Client: My starting design is a 63-residue minibinder against a Sphingomonas ATPase, possibly a single domain of it. How does it sit?

The target: MLRFTAFAPLALIASPATADVVDSSAAGFTVSKTVSIAATPDAVWETLRAPQRWWAKEHTWSGDSTNLYIDSQATGCFCEKLPGRGSVAHARLIFVDKGKLLRMEGAFGPLQAYAMTGVMTFELSPDGDKATTLKMTYTVSGYMSGGFEKMAAPVDGVLGEQVAALKAAAEAPPPAK

The starting design: SEEEEAKNRRLIRAVLELFRTGNLNEELEERYKAAMSPQARYILQFGKHYVEDNGELPEDLIR

Here is the predicted structure of the unmutated complex.
């Protein structure tokens, strides 16, 4: 009986989450997420460029997401202050098309300690009058002992959480204040 | 310091091993996290995804 509650001893967990890892090898990987957001592209853009409003504090070096910021222009950064200690560059912005495309280059989180980097792209497309299709891709390359294959799924999971948080923040009613 | 970093690595490893074996609960995890630096907590959160997906500890991150 309990073997049936596993609904398939192997298959039930793999189907939706693993579809987001597009490519993986010892040399690197690509993950991709596409979501529908019930907000206009301009509203999604304003949320996207304000990571302090949606990026989980648990995925920050300081432990406090209010230390995050994006300077929304080429050569700007997605950065984090470490009050009294320094700062972190999560990524450098390399292409900004307001309301349509944000592209940045960097190694996020614990991956920063390795000889690697990646290109993260957020593409926003109108979906009717009141919604947006957001596509995020992240392609990582470099060197890691043992290769990158075991990192792809964990990175996909973390970025899936972040994209879901972005969607939730962009769809939330404006603050009353 | 090297001593504080070693302590944090031991704490991360302990939590991830409890997680891997199904012996971690919210109260125990919060107790461990309270003794960690923010940097260690960040590594821990990624490490839980790694264990969940690979069934093993991310040795490169915690050695």
């Amino acid at each position: 009986m309990l073997r049936f509650t596993a609904f398939a001893p192997l298959a039930l967990i793999a189907s939706p989450a693993t579809a987001d890892v597009v490519d993986s090898s010892a040399a690197g990987f690509t993950v991709s997420k596409t979501v529908s957001i019930a907000a206009t592209p301009d509203a999604v853009w304003e949320t996207l460029r304000a990571p302090q409003r949606w990026w989980a504090k648990e995925h920050t070096w300081s432990g406090d997401s209010t230390n995050l910021y994006i300077d929304s222009q080429a050569t700007g950064c997605f950065c984090e202050k470490l009050p009294g200690r320094g700062s972190v560059a999560h990524a450098r912005l390399i292409f900004v098309d307001k309301g349509k495309l944000l592209r940045m280059e960097g190694a996020f989180g614990p991956l920063q300690a390795y000889a690697m980097t990646g290109v993260m792209t957020f593409e926003l497309s109108p979906d009717g009058d009141k919604a947006t299709t957001l596509k995020m891709t992240y392609t990582v390359s470099g060197y890691m002992s043992g290769g990158f294959e075991k990192m792809a799924a964990p990175v996909d999971g973390v970025l899936g959480e972040q994209v879901a948080a972005l969607k939730a923040a962009a769809e939330a009613p404006p603050p009353a204040k | 310091s090297e001593e504080e970093e070693a302590k944090n690595r031991r704490l991360i490893r302990a939590v991830l091993e409890l997680f891997r074996t199904g012996n971690l609960n919210e109260e125990l995890e919060e107790r461990y996290k309270a003794a960690m630096s923010p940097q260690a907590r960040y590594i821990l959160q990624f490490g839980k995804h790694y264990v969940e997906d690979n069934g093993e500890l991310p040795e490169d991150l915690i050695r």

Consultant: Every structure and binding outcome here is computed from a modelled interface, not measured. The binder lays its third helix across the target. At one end, binder Tyr42 meets the target loop around His59 and Trp61. Further along, binder Phe46, His49 and Tyr50 cover the target helix running from Lys150 to Glu161. The binder's trailing loop reaches target Lys150 and Tyr114. This is our working design until a step improves on it.

Client: Suppose someone swaps in Glu27Ala, where the binder's second helix makes no lasting target contact. Is that an upgrade?

Consultant: No, the prediction is more of a wash. Alanine doesn't engage the target either, which probably explains the indifference. Glu27 stays.

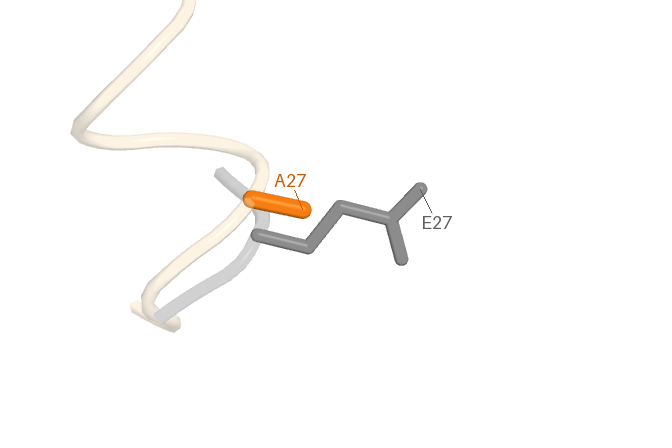
Glu27Ala, with the old side chain gray and the new one orange; target residues, blue in close-ups, are too distant to appear. Here and below, any dashes link polar atoms that lie close in one sampled model; the description keeps to bonds found in a majority of the models.

Client: Binder Glu56, in the trailing loop, lies against target Lys150 and forms a salt bridge with it. Is Glu56Arg expected to keep, gain or lose binding?

Consultant: It is likely to lose binding. The arginine can't be placed reliably, but putting a positive charge beside lysine presumably turns attraction into repulsion.

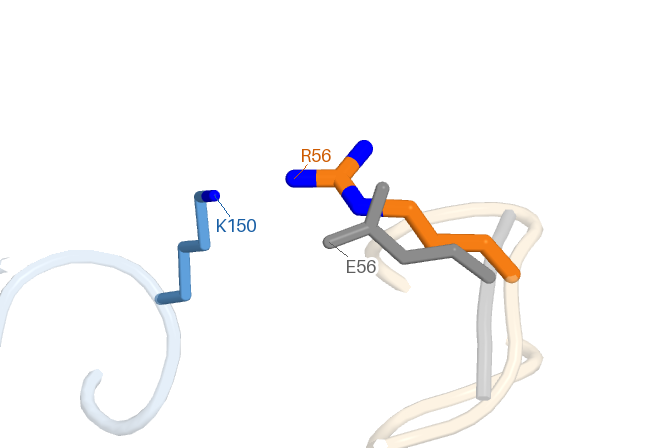
Glu56Arg with target Lys150.

Client: Binder Phe46 sits among target Pro110, Met151, Pro154 and Val155. What would you anticipate from Phe46Asn?

Consultant: A large decline in predicted binding. There is no dependable pose to inspect, though a small, polar amide seems a poor substitute for a ring in such hydrophobic surroundings.

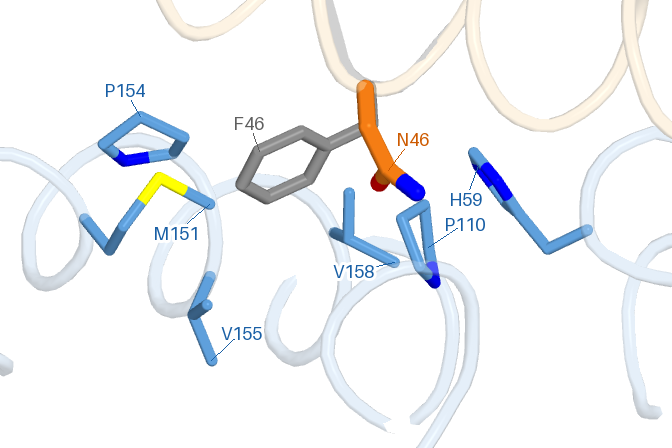
Phe46Asn with target Pro110, Met151, Pro154 and Val155.

Client: In the binder's loop, Leu61 rests on target Tyr114. Judge Leu61Phe: does binding drop?

Consultant: No, it is predicted to hold steady. The ring keeps that contact and reaches target Pro110 and Met151, while binder Tyr42 loses its hydrogen bond to the backbone of target Gly109. Gain and loss may cancel, and the working design keeps leucine.

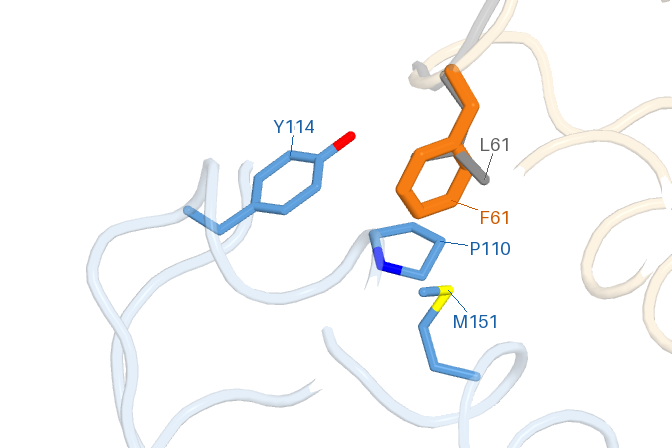
Leu61Phe with target Pro110, Tyr114 and Met151.

Client: What happens if we go with Glu56His, replacing the salt-bridge partner of target Lys150?

Consultant: Modelled binding gets weaker, and the geometry is uncertain. Histidine is mostly neutral, so this result and the arginine one together suggest that simply losing the negative charge is costly.

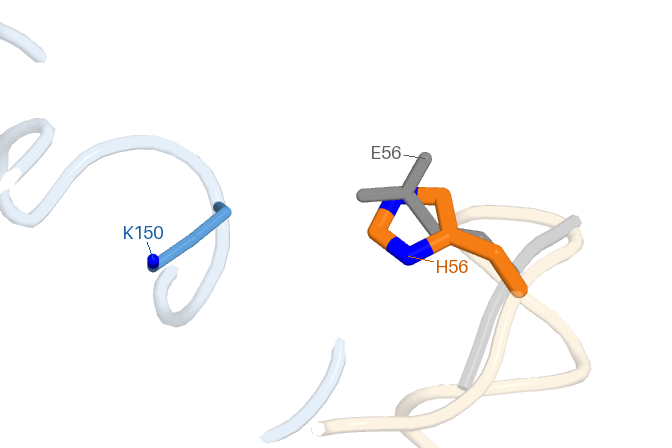
Glu56His with target Lys150.

Client: Binder Tyr50 covers target Lys150, Met151 and Pro154, and binder Leu61 touches target Tyr114. Suppose we combine Tyr50Asp and Leu61Trp. An upgrade?

Consultant: No, a severe predicted downgrade, with neither new residue placed confidently. Aspartate may bring a charge onto a nonpolar surface, or tryptophan may be too bulky. This step can't separate the two.

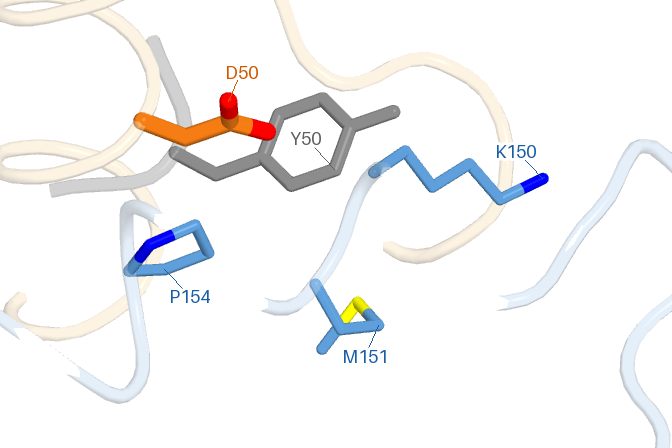
Tyr50Asp with target Lys150, Met151 and Pro154.

Client: Binder Tyr42 hydrogen-bonds to the backbone of target His59 and Gly109, and also touches target Thr60, Trp61 and Pro110. Should Tyr42Ala, paired with Tyr50Glu over the target helix, keep, gain or lose binding?

Consultant: It is expected to lose a great deal. No trustworthy pose emerges. Removing both rings plausibly strips away much of the buried surface, but neither mutation can be blamed individually.

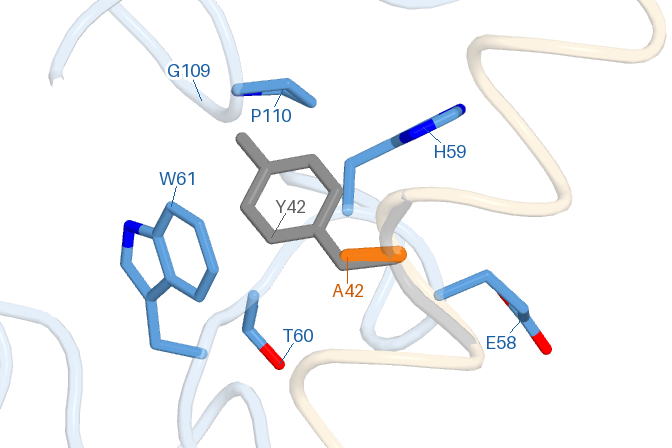
Tyr42Ala, laid onto the earlier design's pose, with target His59, Thr60, Trp61, Gly109 and Pro110.

Client: If Tyr42His alone replaces that tyrosine against the target's His59 loop, what do you anticipate?

Consultant: An improvement in predicted binding, so His42 enters the working design. It keeps the hydrogen bond to the backbone of target His59 and bonds to that of Thr60 in place of Gly109. Binder Ile43 also gains contact with target Trp61. The smaller ring, whose nitrogens can donate or accept hydrogen bonds, may fit this loop's backbone more closely.

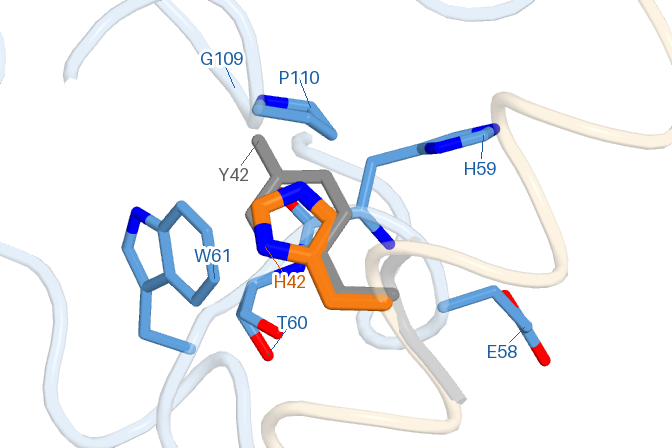
Tyr42His with target His59, Thr60, Trp61 and Gly109.

Client: Binder His42 now nestles against target His59, Thr60, Trp61 and Gly109. Judge His42Thr: does binding drop?

Consultant: Yes, it drops in the prediction. Threonine hydrogen-bonds to the backbone of target Glu58 and Thr60, but no longer packs against Thr60 or Gly109. The backbone hydrogen bond from binder Asp60 to target Tyr114 also goes. Hydrogen bonding apparently can't make up for the ring's fit.

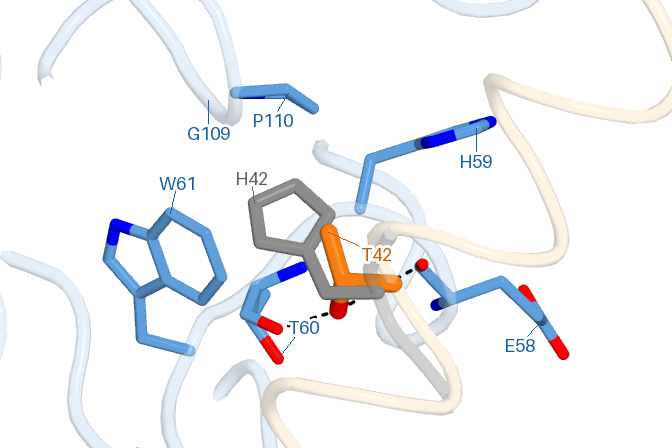
His42Thr with target Glu58, His59, Thr60 and Trp61.

Client: Binder Asp53, late in the third helix, touches target Ala153 and Pro154. What happens with Asp53Ile?

Consultant: Computed binding weakens. Isoleucine touches the same residues, while binder Gln45 gains contact with target His59 and binder His49 loses target Gly157. A nonpolar group looks suitable here, but this one may be too bulky for the helices to sit closely.

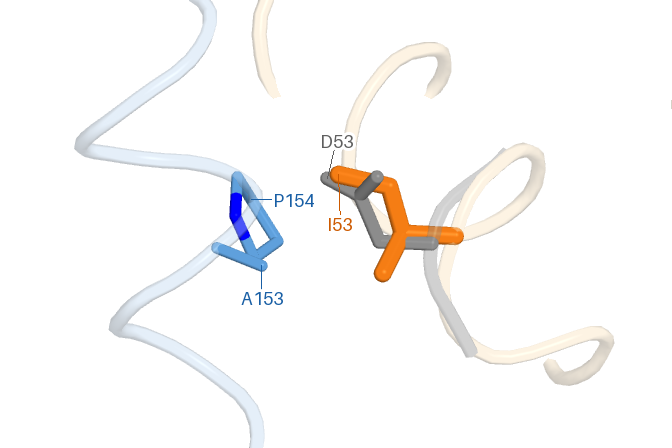
Asp53Ile with target Ala153 and Pro154.

Client: Early in that helix, binder Pro38 leans on target Ser62. Would Pro38Ala be an upgrade?

Consultant: No, it is predicted to be a wash. Alanine makes the same contact, so the proline ring seems inessential. The working design retains Pro38.

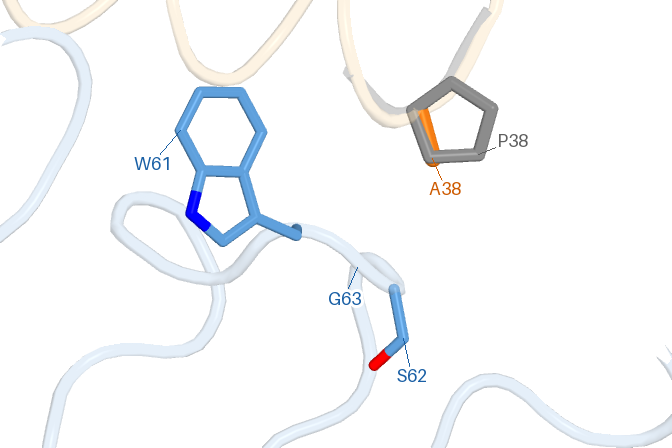
Pro38Ala with target Trp61, Ser62 and Gly63.

Client: Binder Ile43 lies against target Trp61 and Pro110. Is Ile43Gln expected to keep, gain or lose binding?

Consultant: It is likely to lose binding heavily. Glutamine retains target Trp61 but lets go of Pro110. Those rings probably favor a hydrocarbon neighbor over an amide that needs hydrogen-bond partners.

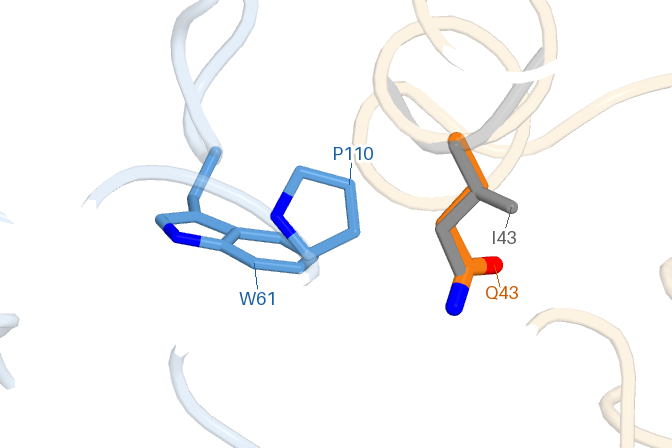
Ile43Gln with target Trp61 and Pro110.

Client: Binder Asp53 touches target Ala153 and Pro154, while binder Asn54 packs against target Lys150 and hydrogen-bonds to its backbone. What do you anticipate from Asp53Asn with Asn54Tyr?

Consultant: A decline in modelled binding. The tyrosine preserves the interactions with target Lys150 and adds Pro154, which the new asparagine gives up. Binder Glu56 also stops packing against target Lys150. The large ring may crowd its neighbors, though either mutation could be responsible.

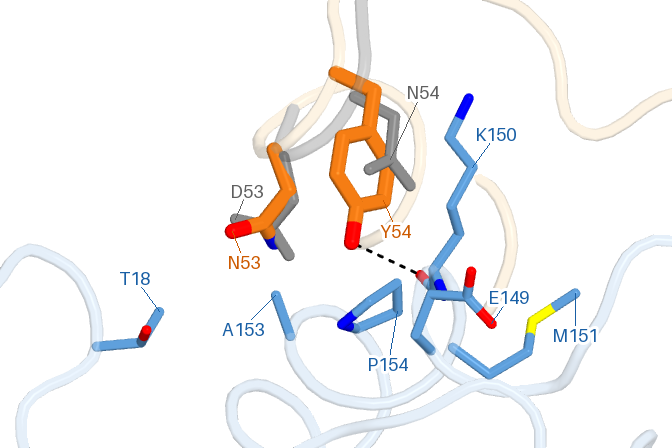
Asp53Asn and Asn54Tyr with target Lys150, Ala153 and Pro154.

Client: Judge Asp53Leu, at the same spot facing target Ala153 and Pro154: does binding drop?

Consultant: Yes, it is computed to drop, although leucine has the same partners. Leucine suits helices well, so bulk is a likelier shared explanation than isoleucine's branching near the backbone. The contacts alone don't settle it.

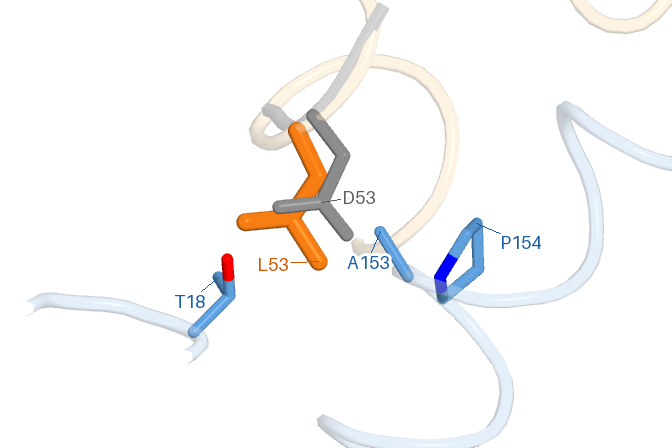
Asp53Leu with target Thr18, Ala153 and Pro154.

Client: What happens if Ile43Asn replaces the isoleucine beside target Trp61 and Pro110?

Consultant: Predicted binding gets much weaker. Asparagine only grazes those residues. Taken with glutamine, that suggests this position needs nonpolar packing, which neither length of amide supplies.

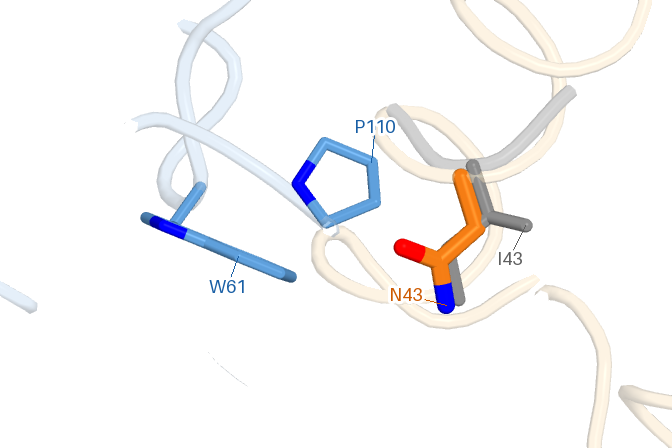
Ile43Asn with target Trp61 and Pro110.

Client: In the working design, Gln45 of the third helix touches target Glu58. Suppose someone swaps in Gln45Ala. An upgrade?

Consultant: Yes, a predicted upgrade, and Ala45 is carried forward with His42. Alanine still touches target Glu58, so the contacts don't explain the gain. It may steady the helix, and it has no flexible side chain to immobilize on binding.

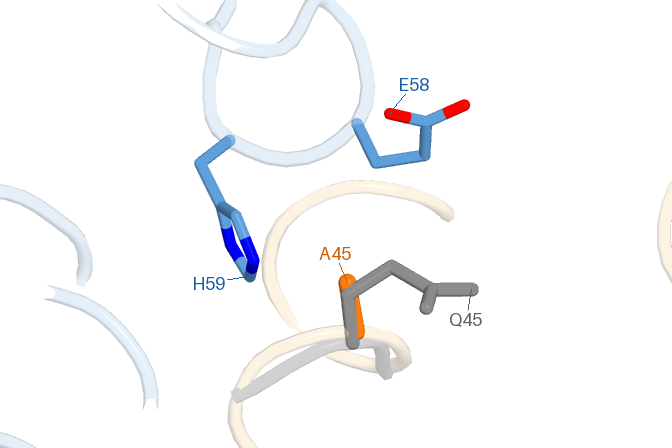
Gln45Ala with target Glu58 and His59.

Client: Should Phe46Gln, replacing the ring amid target Pro110, Met151, Pro154 and Val155, keep, gain or lose binding?

Consultant: A large loss is expected. Glutamine touches target Pro110 and Met151 and hydrogen-bonds to the backbone of Pro154, but the packing against Pro154 and Val155 is gone. As with asparagine, a polar group seems unable to replace the buried ring.

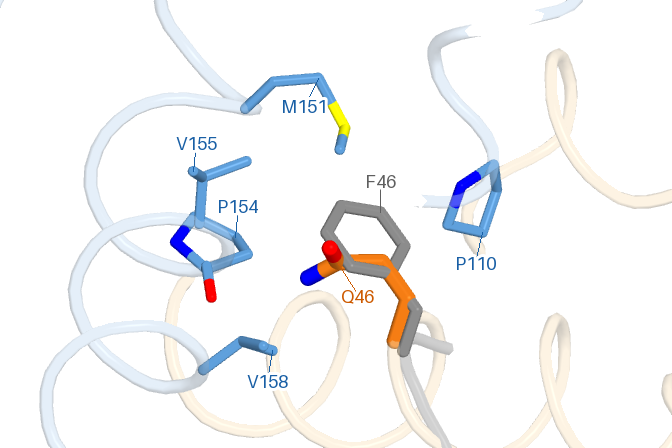
Phe46Gln with target Pro110, Met151, Pro154, Val155 and Val158.

Client: Binder Asp53 still meets target Ala153 and Pro154, and binder Leu61 now rests on target Pro110 and Tyr114. What would you anticipate from Asp53Ala with Leu61Met?

Consultant: An improvement in computed binding, and both join the working design. Alanine keeps the aspartate's partners, while methionine keeps the leucine's and adds target Met151. Binder His49 gains packing against target Glu161, though binder Asp60 loses its backbone hydrogen bond to target Tyr114.

A small residue may let the helices settle together, and flexible methionine may mold to the nonpolar patch. Neither can take the credit alone. Phenylalanine at binder position 61 reaches the same residues with no predicted gain, so an added contact is no guarantee.

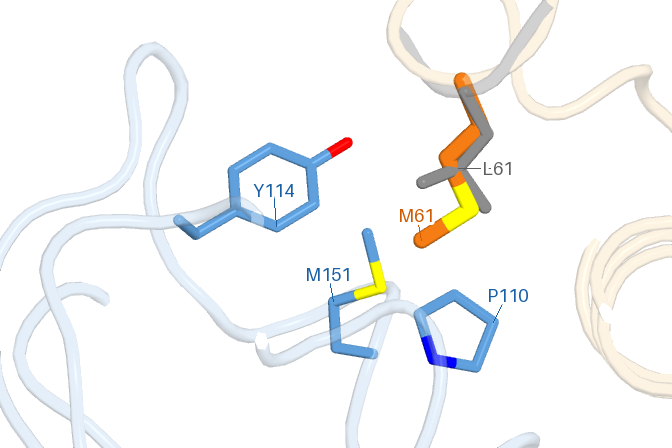
Leu61Met with target Pro110, Tyr114 and Met151.

Client: Which design comes out best overall?

Consultant: The one carrying Tyr42His, Gln45Ala, Asp53Ala and Leu61Met. Its predicted binding is far better than the starting design's, and its interface is modelled with confidence.

Its sequence: SEEEEAKNRRLIRAVLELFRTGNLNEELEERYKAAMSPQARHILAFGKHYVEANGELPEDMIR

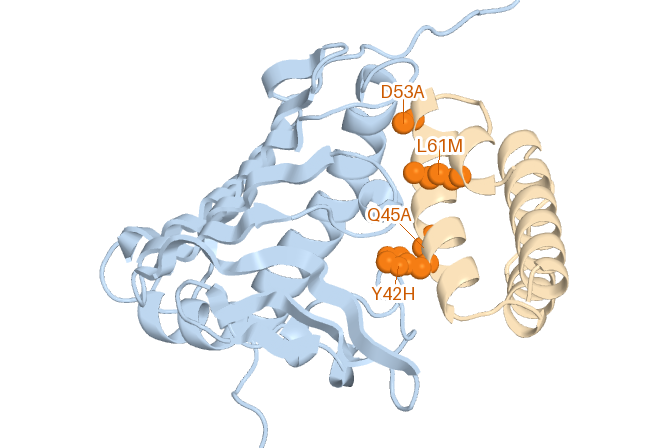
The final complex, with the target pale blue, the binder pale orange and side chains that differ from the start as orange spheres.

Client: What does this target want from a binder?

Consultant: The predictions favor a helix with a hydrophobic center and well-placed polar groups at either end. In the center, they favor Phe46 in the patch around target Pro110, Met151 and Pro154, and Ile43 against target Trp61. Amides at either binder position are very costly. Binder Tyr50 also looks worth keeping, though it is only ever changed alongside another residue.

At one end, they favor histidine over tyrosine or threonine at binder position 42, where it both packs against the target loop and hydrogen-bonds to its backbone. At the other, they favor a negative charge at binder position 56, facing target Lys150.

They also favor alanine at binder position 45 and, as a pair, alanine at 53 with methionine at 61. Binder positions 27 and 38 accept alanine without benefit. The predictions argue against polar groups in the hydrophobic center, bulky aliphatic side chains at binder position 53, and giving up the salt bridge to target Lys150.